Substitutions in a helical minibinder against a Filomicrobium effector-binding domain

The site on this target, the effector-binding domain of a putative transcriptional regulator from Filomicrobium, mixes aliphatic and aromatic side chains with many acidic ones. The chemical problem was to cover the nonpolar surface without stranding polar groups away from water. All structures here were computed, and each effect on binding is a judgement drawn from how a structure prediction model rated the interface, with nothing measured.

Target sequence: MSYVIEVVTLEAQPALSVRFRARPEDLGRKFLELLPQVLDVTESQNGEMAGAPFARYLDVAGPELEVEVGLPLTTTLEGNGQVLSKPLPGGPAVMTWHIGHYEELGKAHAALAEWVSTNQREVAGGPWEIYFSDPSDDDDPKGWRTQVVLPLIPEIKAT

Starting binder: MLEEFEEWLERFKEEVESSPRPTQRFRVWKFMKRQLLMALGEDGDADARLGRDVVEAIRLLERFQSSSRRRRRRRRRR

The two are predicted to dock like this:
């Protein structure tokens, strides 16, 4: 039941994404609608993904969430009017793996939030989820692997 | 509407092996399939629970961060 939390330093990750607003209950439908558009823009430039699809929660204060859904890239590509060329940020972060159904991802986010509170760190921006898959995976949600990342403000060292 | 998503998903699946980049199409296809499985669901509102639970965790963290900023402002008061 516990999450193993890793403190890391990330490199900025080139990415293409679509930013949208939606109610929580509409997220899945928006992902289905928008991620293919990101893939089309990626492939039209002979682009190569550097990893798995991601979603980032930018603003959750109101009834509609502001979210980016996108693809990490090996190099920076050009966006267009709807598809943004914007990296996932580099710098210090905490992350953990969630093994299981996506409906339980809130537990992973809560574990990271608890870690940040306990360690008196400051969050630098919205967290993101990375949805890993493997050709040998079956459709059993118990085996789904998701990485959750929470970027941090760098610590200032006294000496 | 679900039938339209299923047709899109099947077309993606058929293109994976013929793609010059089959691994990246597979990753997108698997993500899309998982989203569809959530919508068809073992229970019919899994997408709503997913969004709410994650949002609640993020909002709690933001409240903590706001409280810390208020303490810093009070320290600078005259």
């Amino acid at each position: 039941m516990s999450y193993v939390i890793e403190v890391v330093t990330l490199e900025a990750q080139p990415a293409l994404s679509v930013r949208f607003r939606a109610r929580p209950e509409d997220l899945g439908r928006k992902f289905l609608e928008l991620l293919p558009q990101v893939l089309d823009v990626t492939e039209s430039q002979n682009g190569e993904m550097a990893g798995a699809p991601f979603a980032r929660y930018l603003d959750v204060a109101g009834p509609e969430l502001e979210v980016e859904v996108g693809l990490p890239l090996t190099t920076t590509l050009e966006g267009n009017g709807q598809v943004l060329s914007k990296p996932l940020p580099g710098g210090p972060a905490v992350m953990t793996w969630h093994i299981g159904h996506y409906e339980e991802l809130g537990k992973a986010h809560a574990a990271l939030a608890e870690w940040v509170s306990t360690n008196q760190r400051e969050v630098a921006g919205g967290p993101w989820e990375i949805y890993f898959s493997d050709p040998s995976d079956d459709d059993d949600p118990k085996g789904w692997r998701t990485q959750v990342v929470l970027p941090l403000i760098p610590e200032i060292k006294a000496t | 509407m679900l039938e339209e998503f299923e047709e899109w998903l099947e077309r993606f699946k058929e293109e994976v092996e013929s793609s010059p980049r089959p691994t990246q199409r597979f990753r997108v296809w698997k993500f899309m399939k998982r989203q569809l499985l959530m919508a068809l669901g073992e229970d019919g509102d899994a997408d709503a629970r997913l969004g709410r639970d994650v949002v609640e965790a993020i909002r709690l963290l933001e409240r903590f961060q706001s409280s810390s900023r208020r303490r810093r402002r009070r320290r600078r008061r005259r």

The starting design, a 78-residue minibinder, could not be placed reliably on the target. In each round the parent sequence was the best design so far.

Round 1. K to R at position 33, in the binder's second helix, left predicted binding about the same. The arginine formed a salt bridge with target D139, but this ion pair brought no clear advantage, and the starting design remained the parent sequence.

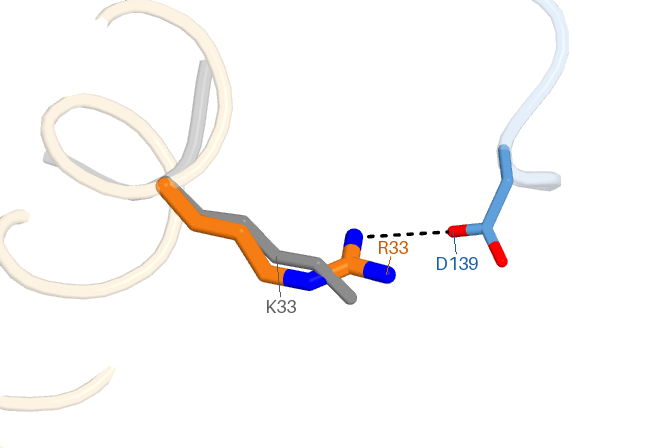
K to R at binder position 33 near target D139, with the old side chain gray, the new one orange and target residues blue. Throughout, dashed lines are the polar contacts of just the one model drawn; some don't hold up in repeat predictions, and the text doesn't count them.

Round 2. With M to L at position 32 and V to T at position 54, the design was expected to be a stronger binder. It now adopted a well-defined pose. Binder L32, in helix 2, lay against target L32, L35 and P36, a natural setting for leucine, while T54 in helix 3 met target Y57 and H109. Their contributions could not be separated, and both were carried forward.

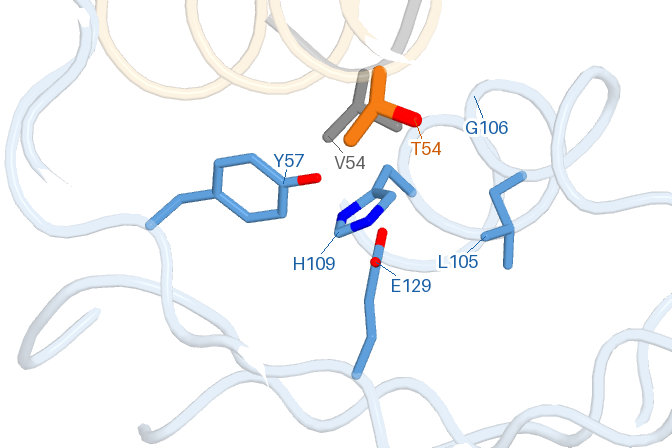
V to T at binder position 54, with target Y57, L105, G106, H109 and E129.

Round 3. F to Y at position 31 and R to K at position 72 had a strongly negative predicted effect. Binder F31, in helix 2, had sat among target F31, L35, P53 and Y131, whereas R72 in helix 3 only grazed target E122. The variant could not be placed reliably. A hydroxyl may have been costly in such nonpolar surroundings, though neither substitution was isolated.

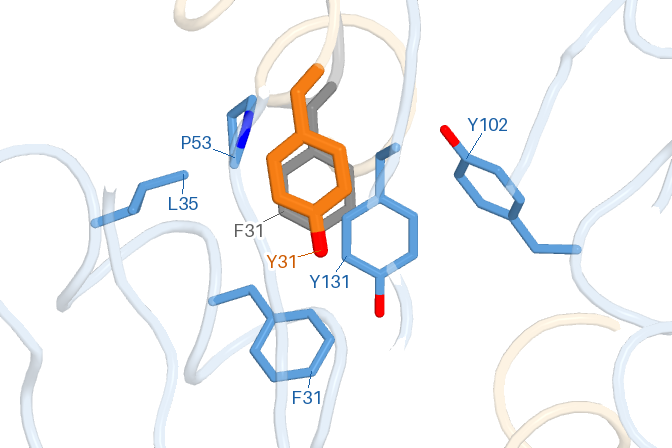
F to Y at binder position 31, with target F31, L35, P53, Y102 and Y131.

Round 4. F to M at position 31, made alone, gave what was expected to be a weaker binder. Again the pose became uncertain. Methionine is hydrophobic but flexible, so this part of the target probably needed the shape of a flat, rigid ring as well as a nonpolar partner.

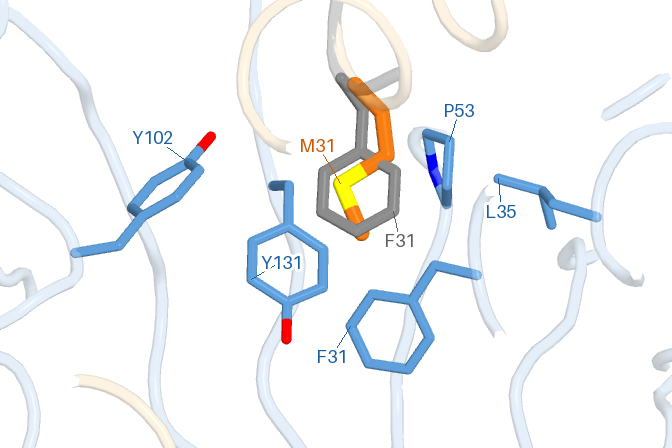
F to M at binder position 31, with target F31, L35, P53, Y102 and Y131.

Round 5. The predicted effect of R to F at position 25 and L to V at position 32, both in helix 2, was strongly negative. No dependable pose remained. Phenylalanine could not replace the salt bridge from R25 to target E43, and the shorter valine may have fallen short of target L32, L35 and P36. Either could explain the result.

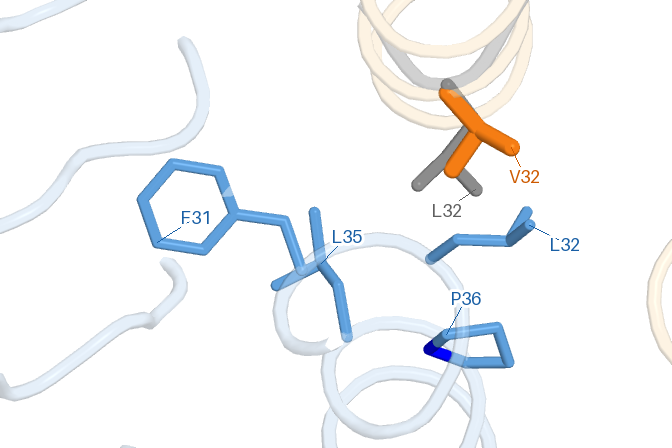
L to V at binder position 32, with target F31, L32, L35 and P36.

Round 6. F to N at position 31 and Q to F at position 65 produced a design expected to be a much weaker binder. Its placement was unresolved. Asparagine put a small polar amide where the ring had filled a hydrophobic site, and phenylalanine in helix 3 could not supply the side-chain hydrogen bonds that Q65 had made to the backbone of target R121 and V123.

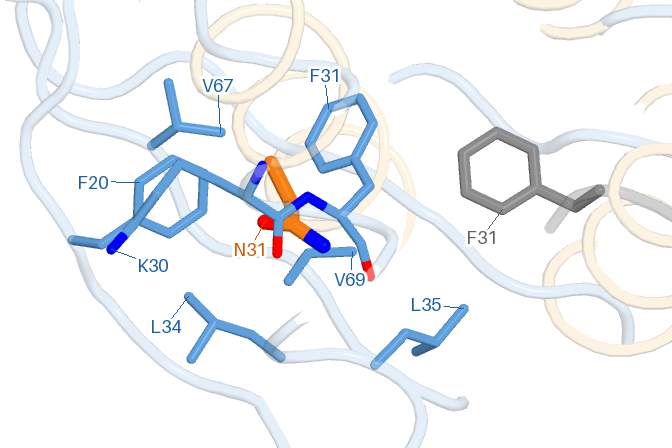
F to N at binder position 31, with the variant laid onto the earlier design's pose near target F31, L34 and L35.

Round 7. For R to L at position 34 and R to N at position 75, the predicted effect was negative. Leucine, in helix 2, still lay against target Y102 and W144, but lost the arginine's hydrogen bonds to target Y102 and the F132 backbone and its salt bridge with target D139. Binder F26 and K30 also lost contacts. Position 75 made no lasting contact in either form, making position 34 the likelier cause.

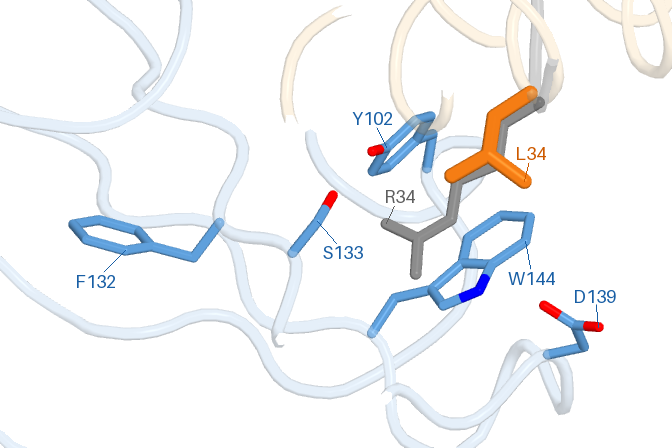
R to L at binder position 34, with target Y102, F132, S133, D139 and W144.

Round 8. After Q to M at position 35, the design was expected to be a stronger binder. Glutamine in helix 2 had rested against target F31 and L32; methionine kept both and also reached target Y102. A nonpolar side chain of similar length probably suited these neighbours better than an amide. This became the parent sequence.

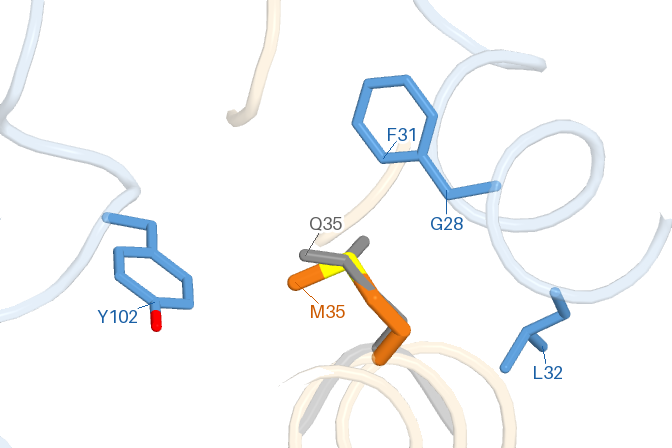
Q to M at binder position 35, with target G28, F31, L32 and Y102.

Round 9. Q to L at position 24 and I to V at position 58 had a large negative predicted effect. Q24, in helix 2, had touched target M49 and G51, and I58, in helix 3, had nestled among target Y57, V60, H109 and P127. The variant had no trustworthy pose. Losing a carbon from a well-surrounded isoleucine could have loosened the fit, but the glutamine may have mattered as much.

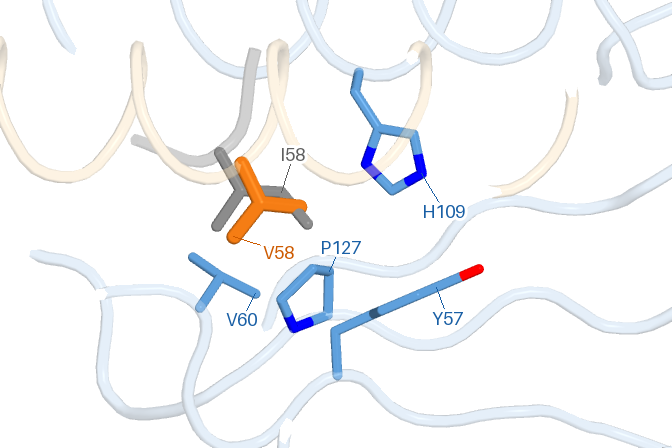
I to V at binder position 58, with target Y57, V60, H109 and P127.

Round 10. The predicted effect of R to Q at position 21 and S to P at position 66 was neutral. In the loop before helix 2, Q21 traded a salt bridge with target E48 for contact with E48 and M49 and a hydrogen bond to the M49 backbone. P66 newly touched target E122 and I153. Helix 3 gained further contacts while binder R25 and V28 lost some, perhaps cancelling out. Neither substitution was retained at this point.

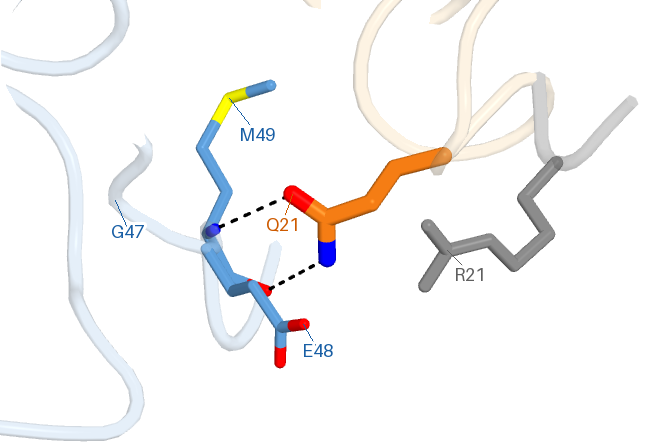
R to Q at binder position 21, with target G47, E48 and M49.

Round 11. R to Q at position 21, L to F at position 50 and F to H at position 64 together had a positive predicted effect. In the loop before helix 3, L50 had reached only target Y102, whereas the larger, aromatic F50 met target L27, F31, Y102 and Y131. Q21 behaved as in round 10, and position 64 had no persistent contact before or after. The new ring was the most plausible contributor, though it was not tested alone. All three substitutions were kept.

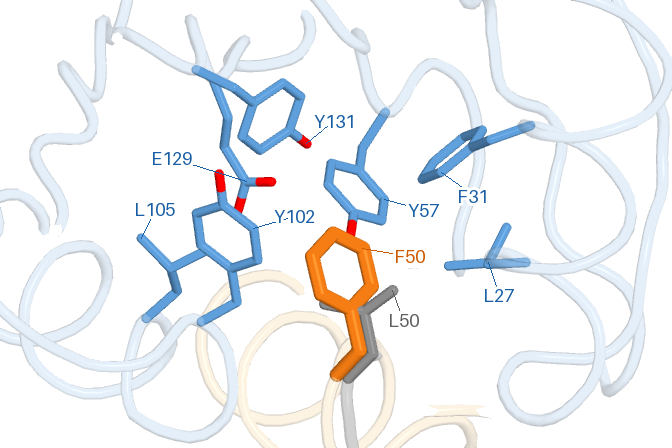
L to F at binder position 50, with target L27, F31, Y57, Y102, L105, E129 and Y131.

Round 12. Combining L to M at position 2, R to H at position 27 and F to Y at position 31 gave a design expected to be a far weaker binder. R27, in helix 2, had lain along target A52, F132 and S133, bonding to the S133 backbone and pairing with D134; the shorter histidine made only a hydrogen bond to target S133. Binder Y31 kept the phenylalanine's neighbours, so any cost of its hydroxyl was not evident from the contacts. Position 2 was peripheral, and binder Q21 lost its hold on the target.

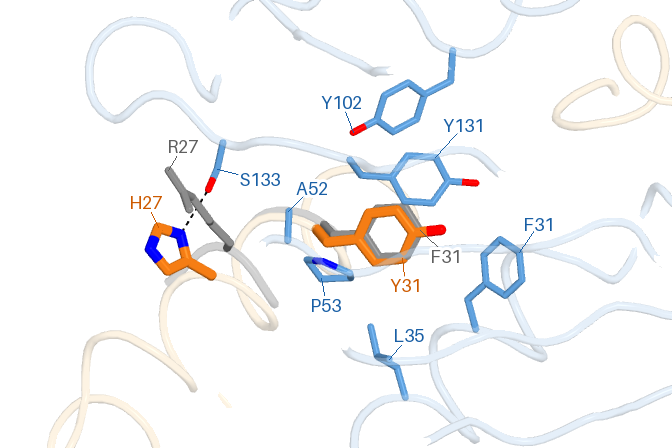
F to Y at binder position 31 and R to H at position 27, with target F31, L35, A52, P53, Y102, Y131 and S133.

Round 13. Q to V at position 21 and Q to L at position 65 were strongly negative in their predicted effect. Valine no longer engaged target E48 and M49, and leucine touched target V123 without the hydrogen bonds to the R121 and V123 backbone. Removing both amides may have freed two edges of the interface, and binder F50 also slipped away from target L27.

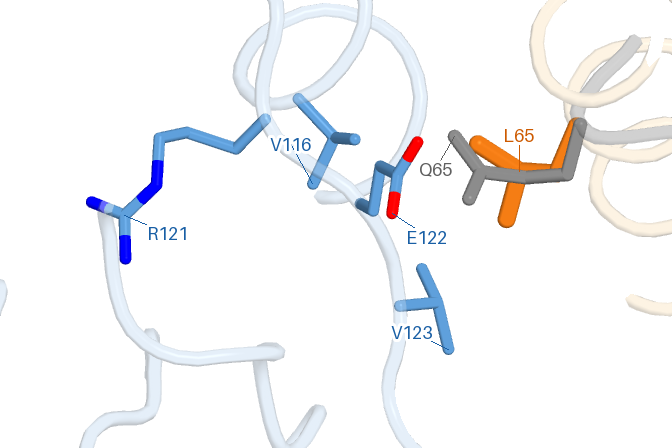
Q to L at binder position 65, with target V116, R121, E122 and V123.

Round 14. A much weaker binder was expected from R to M at position 34 and E to M at position 62. Like leucine earlier, M34 stayed against target Y102 and W144 but lost the polar interactions, again suggesting that nonpolar contact was insufficient here. Position 62, in helix 3, exchanged a glancing contact with target V60 for equally slight ones around target V123 and P127.

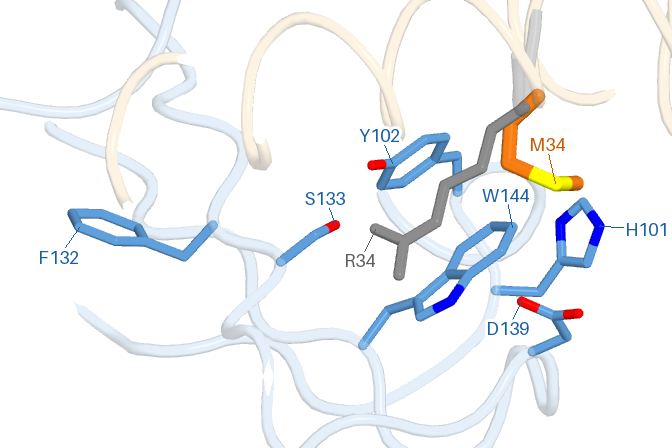
R to M at binder position 34, with target H101, Y102, F132, S133, D139 and W144.

Round 15. With W to Y at position 8 and L to A at position 61, the predicted effect was positive. Y8, in helix 1, touched target P36 as tryptophan had. L61 had contacted target A113, V123 and L150, while alanine only brushed A113. Binder Q65 lost its hydrogen bonds, but D53 gained contacts with target E103 and E104 and a hydrogen bond to the G106 backbone. Less bulk may have let helix 3 settle differently, although neither substitution was isolated. Both entered the parent sequence.

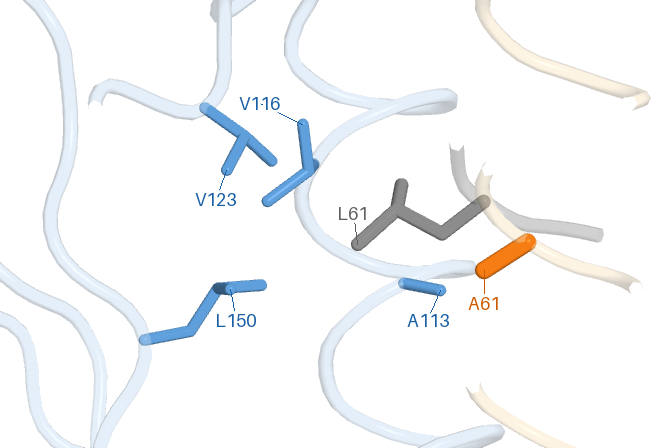
L to A at binder position 61, with target A113, V116, V123 and L150.

Round 16. Q to L at position 24 and D to A at position 47 gave a design expected to be a much weaker binder. Leucine kept target M49 but lost G51, and binder Q21 and F5 lost contacts too. Loop position 47 had no regular target partner either way. Leucine at 24 had now accompanied two large predicted losses, suggesting a preference for glutamine, though it was never tried alone.

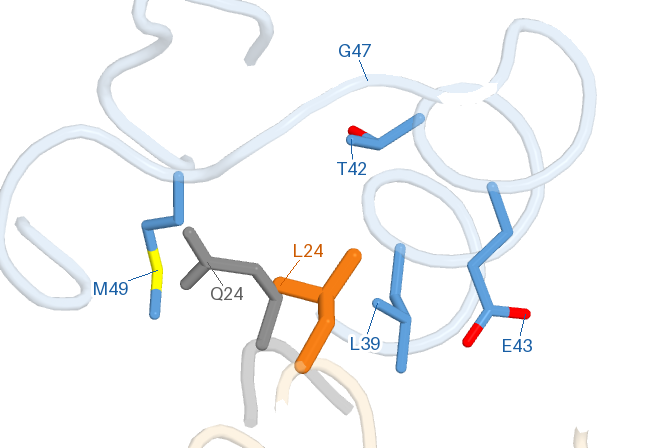
Q to L at binder position 24, with the old binder laid onto the new pose near target L39, T42, E43, G47 and M49.

Round 17. R to K at position 69 had essentially no predicted effect. The arginine in helix 3 had only skimmed target E122 and V123, and lysine kept the charge without a lasting contact. The parent sequence stayed as it was.

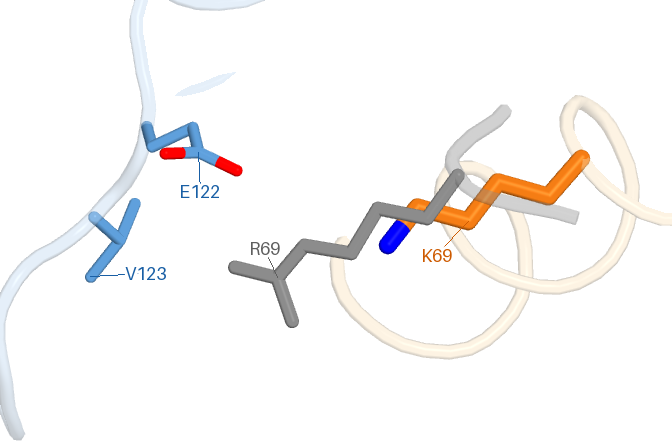
R to K at binder position 69, with target E122 and V123.

Round 18. F to H at position 5 had a strongly negative predicted effect. Phenylalanine in helix 1 had covered target L32 and E33; histidine met R29 and L32 instead. Binder R25 and V28 gained contacts while Q21 lost its own, suggesting that the smaller, more polar ring had allowed the binder to shift.

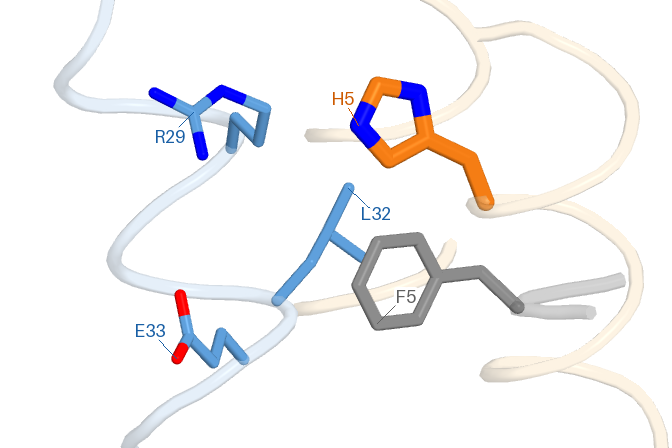
F to H at binder position 5, with target R29, L32 and E33.

The best design overall came from round 15 and combined the substitutions of rounds 2, 8, 11 and 15. It had a confidently modelled interface and was expected to be a far stronger binder than the start.

Final binder: MLEEFEEYLERFKEEVESSPQPTQRFRVWKFLKRMLLMALGEDGDADARFGRDTVEAIRLAERHQSSSRRRRRRRRRR

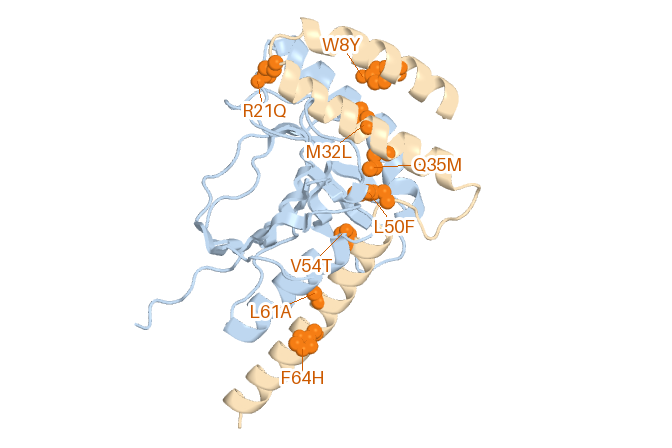
The final complex, with the target pale blue, the binder pale orange and side chains that differ from the start as orange spheres.

The predictions favored a hydrophobic centre, with binder F31, L32, M35 and F50 covering the surface around target F31, L32, L35, Y102 and Y131, and binder F5 alongside. Single substitutions supported phenylalanine at 5 and 31 and methionine at 35. Evidence elsewhere came from combinations, which favored T54 and I58 against target Y57 and H109, and a small residue at 61.

Around that centre, the predictions favored long polar side chains: binder R25 for target E43, R27 for target S133 and D134, R34 for target Y102, and Q21 and Q24 near target M49. They argued against polar or flexible replacements for the two phenylalanines at 5 and 31, shorter side chains at 32 and 58, and nonpolar replacements for these rim residues. Exchanging lysine and arginine at 33 or 69 offered no predicted gain.